Side-chain edits in a minibinder against a Corynebacterium TIR domain

The binder covers a patch of helices and loops on a TIR domain-containing protein from Corynebacterium sp., where charged side chains surround exposed backbone and small glycine and alanine residues. All structures and outcomes here come from computation, and no affinity has been measured.

Target: MTTTAYYSFHHKNDDHRVRLVHEIDTVTGQPLLEKQEWDRVKAGGNRAVKEWVDEKMSASDVVIVLVGGESAGRHWVGHEIEQAWEDGIPLLGVRIHGLAGAEGEVGEEGEDPFGRVDGVHGVPLFDPTQRDEHGEIDSAATLATLRERLPEWAGQGVIGA

Starting binder, 85 residues: MRKFINKELKARAVYKKNGRRYDLYRAEDAETGKVYAYAREYLGDELVEEFYFVNLALPNLEQLNDFLGDDEEDFVVEYVAEDLQ

Here is the predicted structure of the unmutated complex.
């Protein structure tokens, strides 16, 4: 009995971090499409992409925005927030900037994306970020915390009006 | 349905693989005055889709090149307004 989530994320900036989240098997994320599959969807233009996104969100128990440094400015993140809210799909955020990127680097915290979408309010934004004794982000401990807490957080999404 | 006024063309980009053209604007919601990035999508001369960016006030060319985070150079930029750069 595994929660099915639609993960909303900044593909280019957070690709490696999102793959780490996707490997957490207590919550099932949508399939991560390979380039060839995305090329087929993108060939149909904005409408085809929107239809793919909306279909996957409607099939999910919850929409989880994985918030990195530039997530708030990405069009599809904004769309996904608005659509989840309008369709009454439970919605929450999880900060992922503390997870290691492709070269081991941590990211910047980033803006809360929910504030950019008119009418959306009260959406929880959970933060698994852990720090070492020197105050530096500990990405291994951050991932361990996320792995432990994600199934609990996934059940705490807020439904829009 | 939002109605947009005072549309200012800011950029034009073409998807390399099939020639879809995106005309990107700064536009205003007629009822609230809020500024949004707004797009018209064309196949040849035919307008096939209109949409806006709920979380952006100005077009973001990096997001077109990172359309769903795929390939960075999927688009050819044909026009960029001086004040967008």
């Amino acid at each position: 009995m595994t929660t099915t989530a639609y993960y909303s994320f900044h593909h280019k900036n957070d690709d490696h971090r999102v793959r780490l989240v996707h490997e957490i098997d207590t919550v099932t994320g949508q399939p991560l499409l390979e380039k060839q599959e995305w090329d087929r969807v993108k060939a149909g233009g904005n409408r085809a992409v929107k239809e793919w996104v909306d279909e996957k969100m409607s099939a999910s128990d919850v929409v989880i925005v994985l918030v990195g440094g530039e997530s708030a400015g990405r069009h599809w993140v904004g769309h996904e927030i608005e659509q989840a809210w309008e369709d009454g799909i439970p919605l929450l955020g999880v900060r992922i900037h503390g997870l290691a990127g492709a070269e081991g680097e941590v990211g910047e915290e980033g803006e809360d994306p929910f504030g950019r979408v008119d009418g959306v309010h009260g959406v929880p934004l959970f933060d698994p970020t852990q720090r070492d004794e020197h105050g530096e982000i500990d990405s291994a401990a951050t991932l361990a915390t996320l792995r432990e807490r994600l199934p609990e957080w996934a059940g705490q999404g807020v439904i829009g009006a | 349905m939002r109605k947009f006024i005072n549309k200012e063309l800011k950029a034009r980009a073409v998807y390399k693989k099939n020639g879809r053209r995106y005309d990107l604007y700064r536009a205003e919601d007629a009822e609230t005055g809020k500024v949004y990035a707004y797009a018209r999508e064309y196949l040849g001369d035919e307008l096939v889709e209109e949409f806006y960016f709920v979380n952006l006030a100005l077009p973001n060319l990096e997001q077109l090149n990172d359309f769903l985070g795929d390939d960075e150079e999927d688009f050819v930029v044909e026009y960029v307004a001086e004040d967008l750069q």

Every edit is in the binder, and each trial is compared with the parent sequence, the best design up to that point.

1. Q: Does the Y15D, N55G variant weaken or strengthen association with the target? A: It is predicted to do neither, so the parent stays. Strand residue Y15 only grazes the target, and aspartate makes no lasting contact. In a binder loop, glycine loses N55's hydrogen bonds to the backbone of target A72 and R74 but keeps its main-chain bond to target R116. New contacts from binder V54 to target H79 and V117 may compensate.

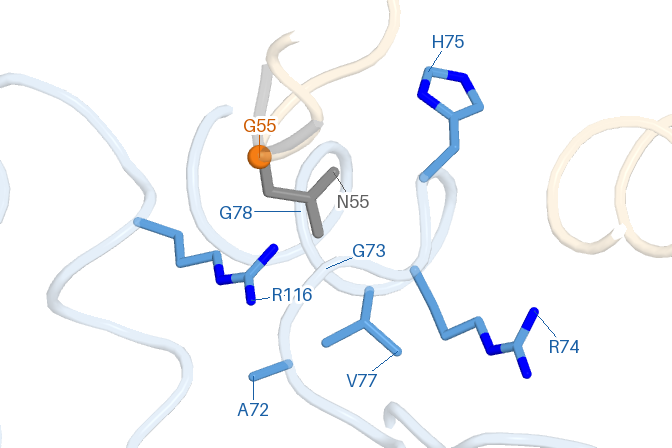
N55G beside target A72, R74 and R116, with the old side chain gray, the new orange and the target's residues blue. Here and below, any dashes link polar atoms that lie close in one sampled model; the text follows the consensus of the predictions, so the two can differ.

2. Q: Is binding enhanced by Y15F, F53Y? A: No, predicted binding is essentially unaltered, and neither edit is kept. F15 brushes target K42, while loop residue Y53 rests against target H75 as phenylalanine does. Both rings survive, and their hydroxyls seem to matter little.

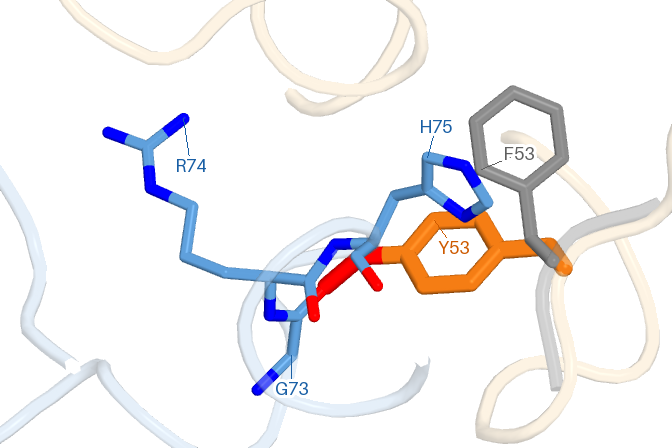
F53Y with target G73, R74 and H75.

3. Q: Does binding get worse or better with Y36L, V54P? A: Better, by prediction, and both edits enter the parent sequence. On the third strand, leucine gives up Y36's hydrogen bond to target D118. P54 keeps valine's contacts with target G78 and E82 and adds H79, while binder Y52 now meets E82. Proline may stiffen the loop against this helix, though neither edit is tested alone.

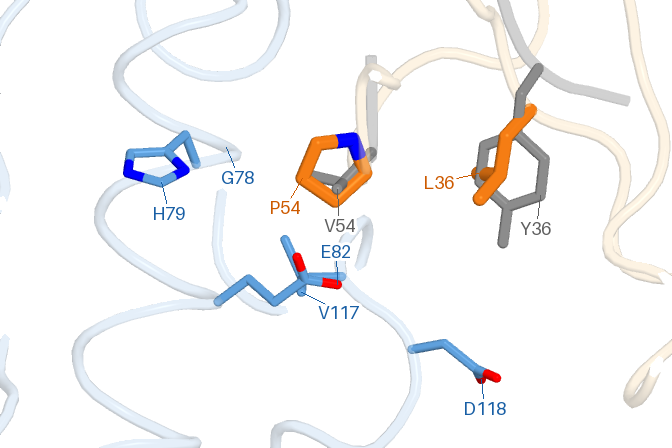
V54P and Y36L with target G78, H79, E82 and D118.

4. Q: Is binding preserved with A11L, F53M? A: No, predicted binding is greatly reduced, and the pair is dropped. In the parent, A11 lies on the first strand without lasting target contact, and F53 leans on target H75. The variant cannot be placed reliably, so contacts offer no explanation. A bulkier residue at 11 might disturb the binder's fold.

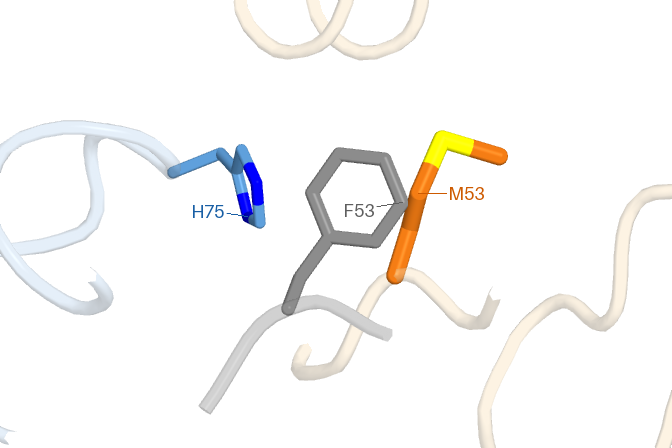
F53M beside target H75.

5. Q: Does Q63E, G69E weaken or strengthen the association? A: Neither, in the model, so the parent stands. Helix residue Q63 skims target R74, whereas glutamate hydrogen-bonds to target H10. Loop residue 69 goes from no lasting contact to fleeting ones with target K12 and K35. Acids suit these basic neighbors in principle, but neither forms a salt bridge here.

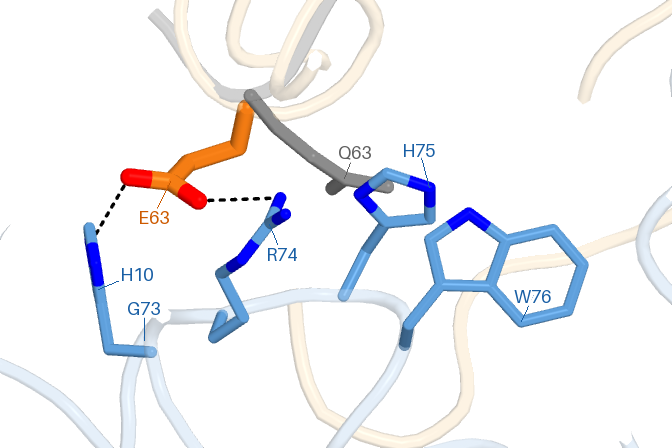
Q63E with target H10, R74 and H75.

6. Q: Is binding enhanced by E41K, D66L? A: No, predicted binding is sharply diminished, and the parent stays. Strand residue E41 lies against target G45 and hydrogen-bonds to the backbone of N46. Helix residue D66 hydrogen-bonds to target H10 and pairs with R74. The variant has no dependable placement, but neither lysine nor leucine can accept hydrogen bonds as these acids do, so either edit could be responsible.

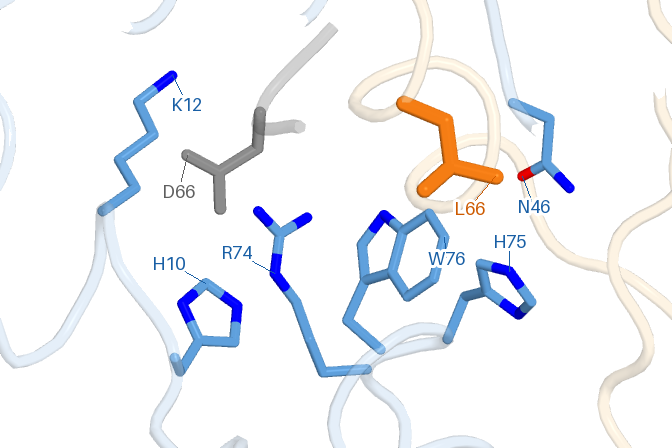
D66L laid onto the parent's pose, near target H10 and R74.

7. Q: Does binding get worse or better with E41N, D74R? A: Much worse, the model suggests, and both edits are discarded. No trustworthy complex emerges. Asparagine may be too short for E41's bond to the target N46 backbone. Binder loop residue D74 forms a salt bridge with target K42, which arginine would be expected to repel.

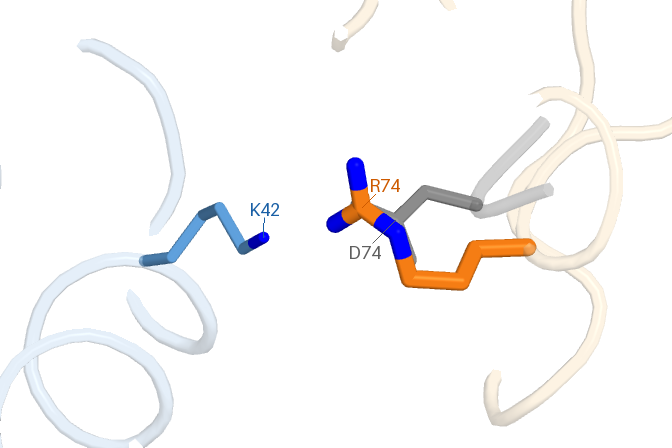
D74R laid onto the parent's pose, beside target K42.

8. Q: Is binding preserved with Y15E, D66Y? A: No, it is predicted to fall steeply, with no reliable placement, and the parent remains. Y15's ring rests on target K42 in this parent, and D66 engages target H10 and R74. Since an acid at 15 is tolerated in trial 1 and both replacements of D66 accompany large losses, suspicion falls on removing that aspartate.

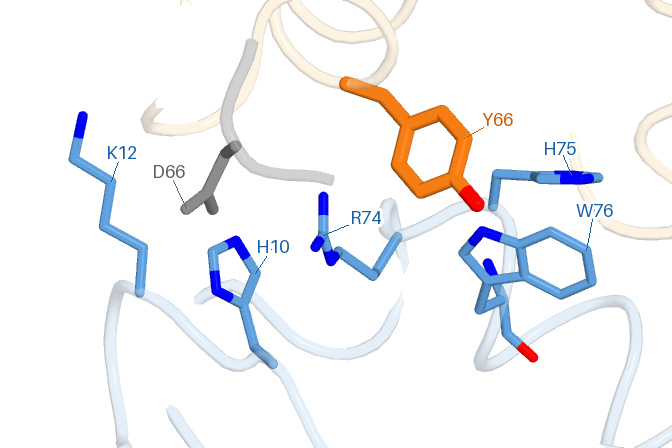
D66Y laid onto the parent's pose, near target H10, K12 and R74.

9. Q: Does P54E, D70Y weaken or strengthen the association? A: It greatly weakens the modelled association and is set aside. E54 loses proline's contacts with target G78 and H79 and puts negative charge beside target E82. Loop residue 70 trades a salt bridge with target K35 for contact with H11 and W38. The binder shifts, and its R2 and Y52 lose their bonds to E82, plausibly because of the repulsion.

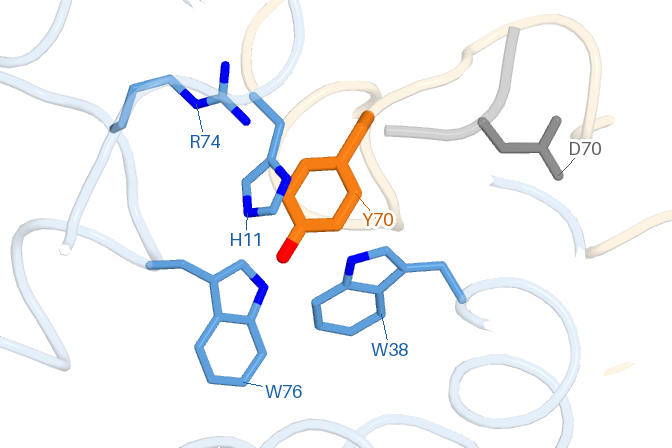
D70Y with target H11 and W38, the old binder laid onto the new pose.

10. Q: Is binding enhanced by F53H, N55Q? A: No, predicted binding is diminished, and neither edit is retained. H53 still touches target H75 and adds a bond to the G73 backbone. Q55 bonds to the backbone of target G73 and R74, but the links to the A72 and R116 backbone go. Binder P54 also loses target E82. The longer amide may unseat the loop, although histidine could share the blame.

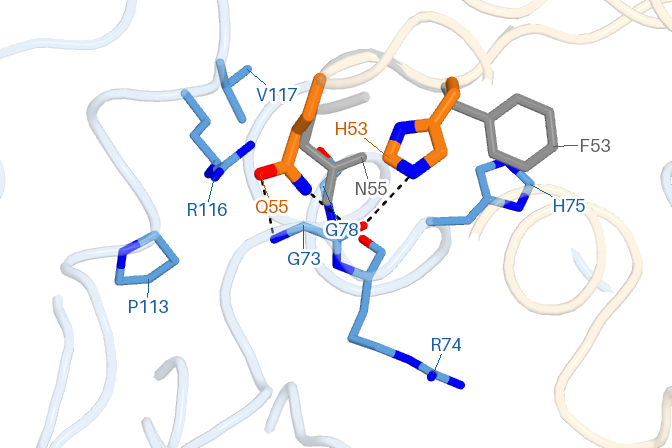
N55Q and F53H with target G73, R74, H75 and R116.

11. Q: Does binding get worse or better with F53M, Q63E? A: Better, as computed, and both edits join the parent sequence. Flexible M53 keeps the contact with target H75, now shared by binder L56. E63 exchanges glutamine's faint touch on target R74 for a salt bridge with R116. Binder D66 moves toward target G73, giving up its H10 bond. Q63E brings no gain in trial 5, so the benefit may need this pairing. Methionine's acceptability here points to A11L as the trouble in trial 4.

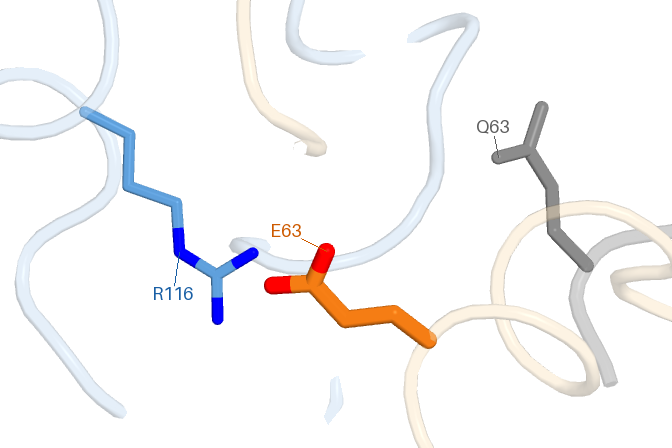
Q63E with target R116, the old binder laid onto the new pose.

12. Q: Is binding preserved with K17E, G69E? A: Yes, essentially preserved in the prediction, and the parent is unchanged. Loop residue 17 loses its salt bridge with target D39 and merely grazes A43, while E69 finds no lasting partner. Binder D71 and E72 lose bridges to target K35 and K12, respectively. These exposed charge pairs seem to contribute little.

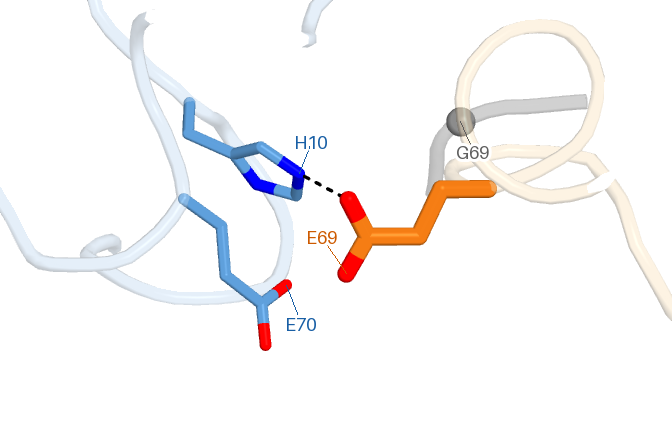
G69E with target H10 and E70.

13. Q: Does N55G, L58H weaken or strengthen the association? A: It markedly weakens the predicted association, so the parent stays. Glycine again loses the bonds to the target A72 and R74 backbone, and binder E63's bridge to target R116 disappears. Loop residue 58 has no lasting target contact as leucine or histidine, so any effect there is probably indirect, perhaps through the loop's shape.

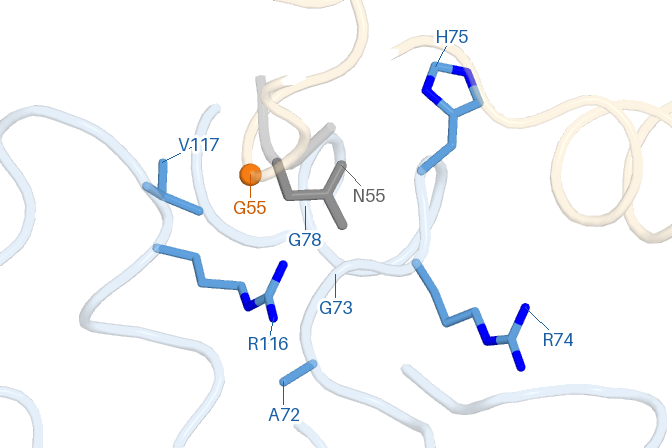
N55G with target A72, R74, G78 and R116.

14. Q: Is binding enhanced by N55G, F67Y? A: No, modelled binding is diminished, and the edits are dropped. G55 retains only its main-chain bond to target R116. Helix residue 67 moves from target H75 to W38 as the binder shifts, and binder E63 switches from target R116 to R74. The added hydroxyl may fit poorly beside H75, but the missing asparagine could also explain the loss.

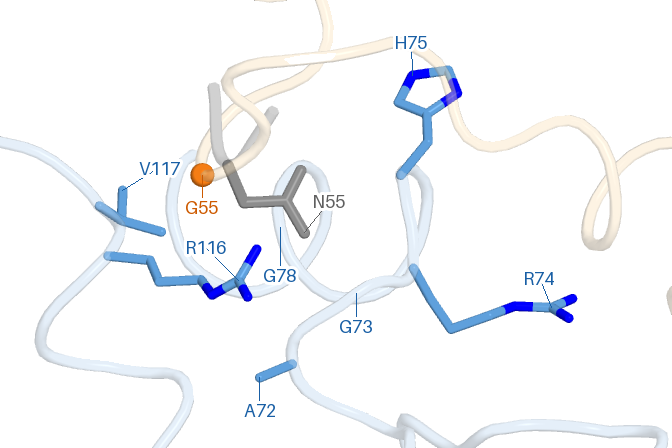
N55G with target A72, R74, H75 and R116.

15. Q: Does binding get worse or better with L36H, N55G? A: Worse, by prediction, and the parent holds. H36 brushes target D118, which leucine does not steadily touch, and binder K34 gains a bridge to it. G55 again lacks asparagine's side-chain bonds. Glycine's repeated appearance in losses suggests this parent relies on N55, though trial 1 shows the dependence varies with context.

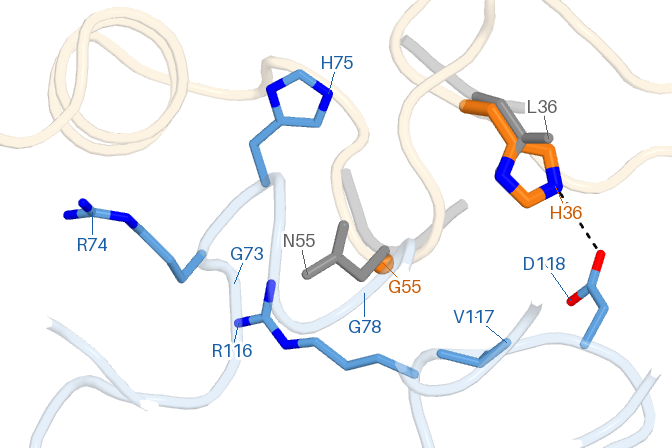
N55G and L36H with target R74, R116 and D118.

16. Q: Is binding preserved with R20Q, D71Y? A: No, predicted binding is reduced, and the pair is not kept. On the second strand, Q20 keeps arginine's bond to the target A43 backbone but loses its hold on G44 and G45. Loop residue Y71 just grazes target K42, where aspartate bridges to both K35 and K42. Shorter reach, lost charge or both may account for the decline.

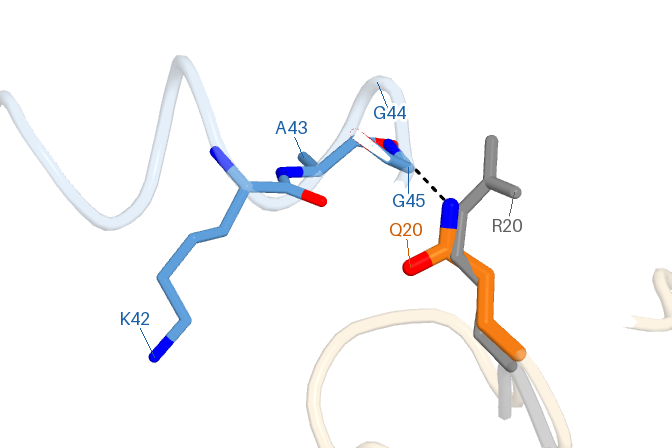
R20Q with target A43, G44 and G45.

The best design comes from trial 11. It carries Y36L, F53M, V54P and Q63E and is predicted to bind far better than the starting binder.

Final binder: MRKFINKELKARAVYKKNGRRYDLYRAEDAETGKVLAYAREYLGDELVEEFYMPNLALPNLEELNDFLGDDEEDFVVEYVAEDLQ

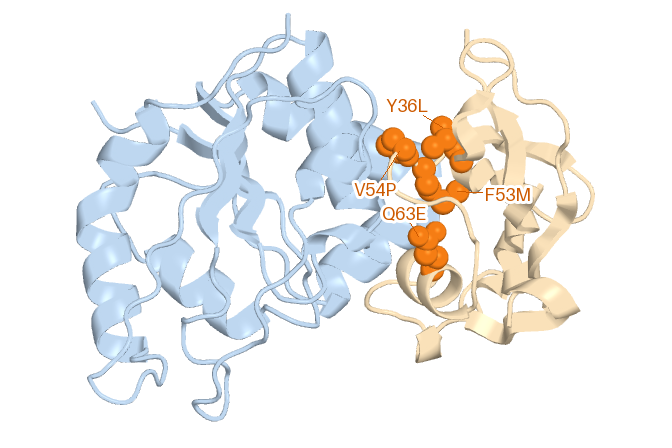
The final complex, with the target pale blue, the binder pale orange and the side chains that differ from the start as orange spheres.

Against this target, the predictions favor a close-fitting binder loop on the surface from A72 to E82. That means methionine or an aromatic ring at 53 against target H75, proline at 54 over G78 and H79, and asparagine at 55 bonding to exposed backbone. Nearby, they favor binder F67 on target H75 and, alongside M53, a glutamate at 63 for target R116.

They also favor keeping binder R20 and E41 along the backbone of target A43 to N46, and the aspartates at 66, 70, 71 and 74 facing the basic patch of target K12, K35, K42 and R74. Binder positions 15, 17 and 69 appear more forgiving. The edits to avoid, all inferred from pairs, are an acid at 54 beside target E82, bulk at 11, glycine or glutamine at 55, and bulky or positive replacements for the binder's interface acids.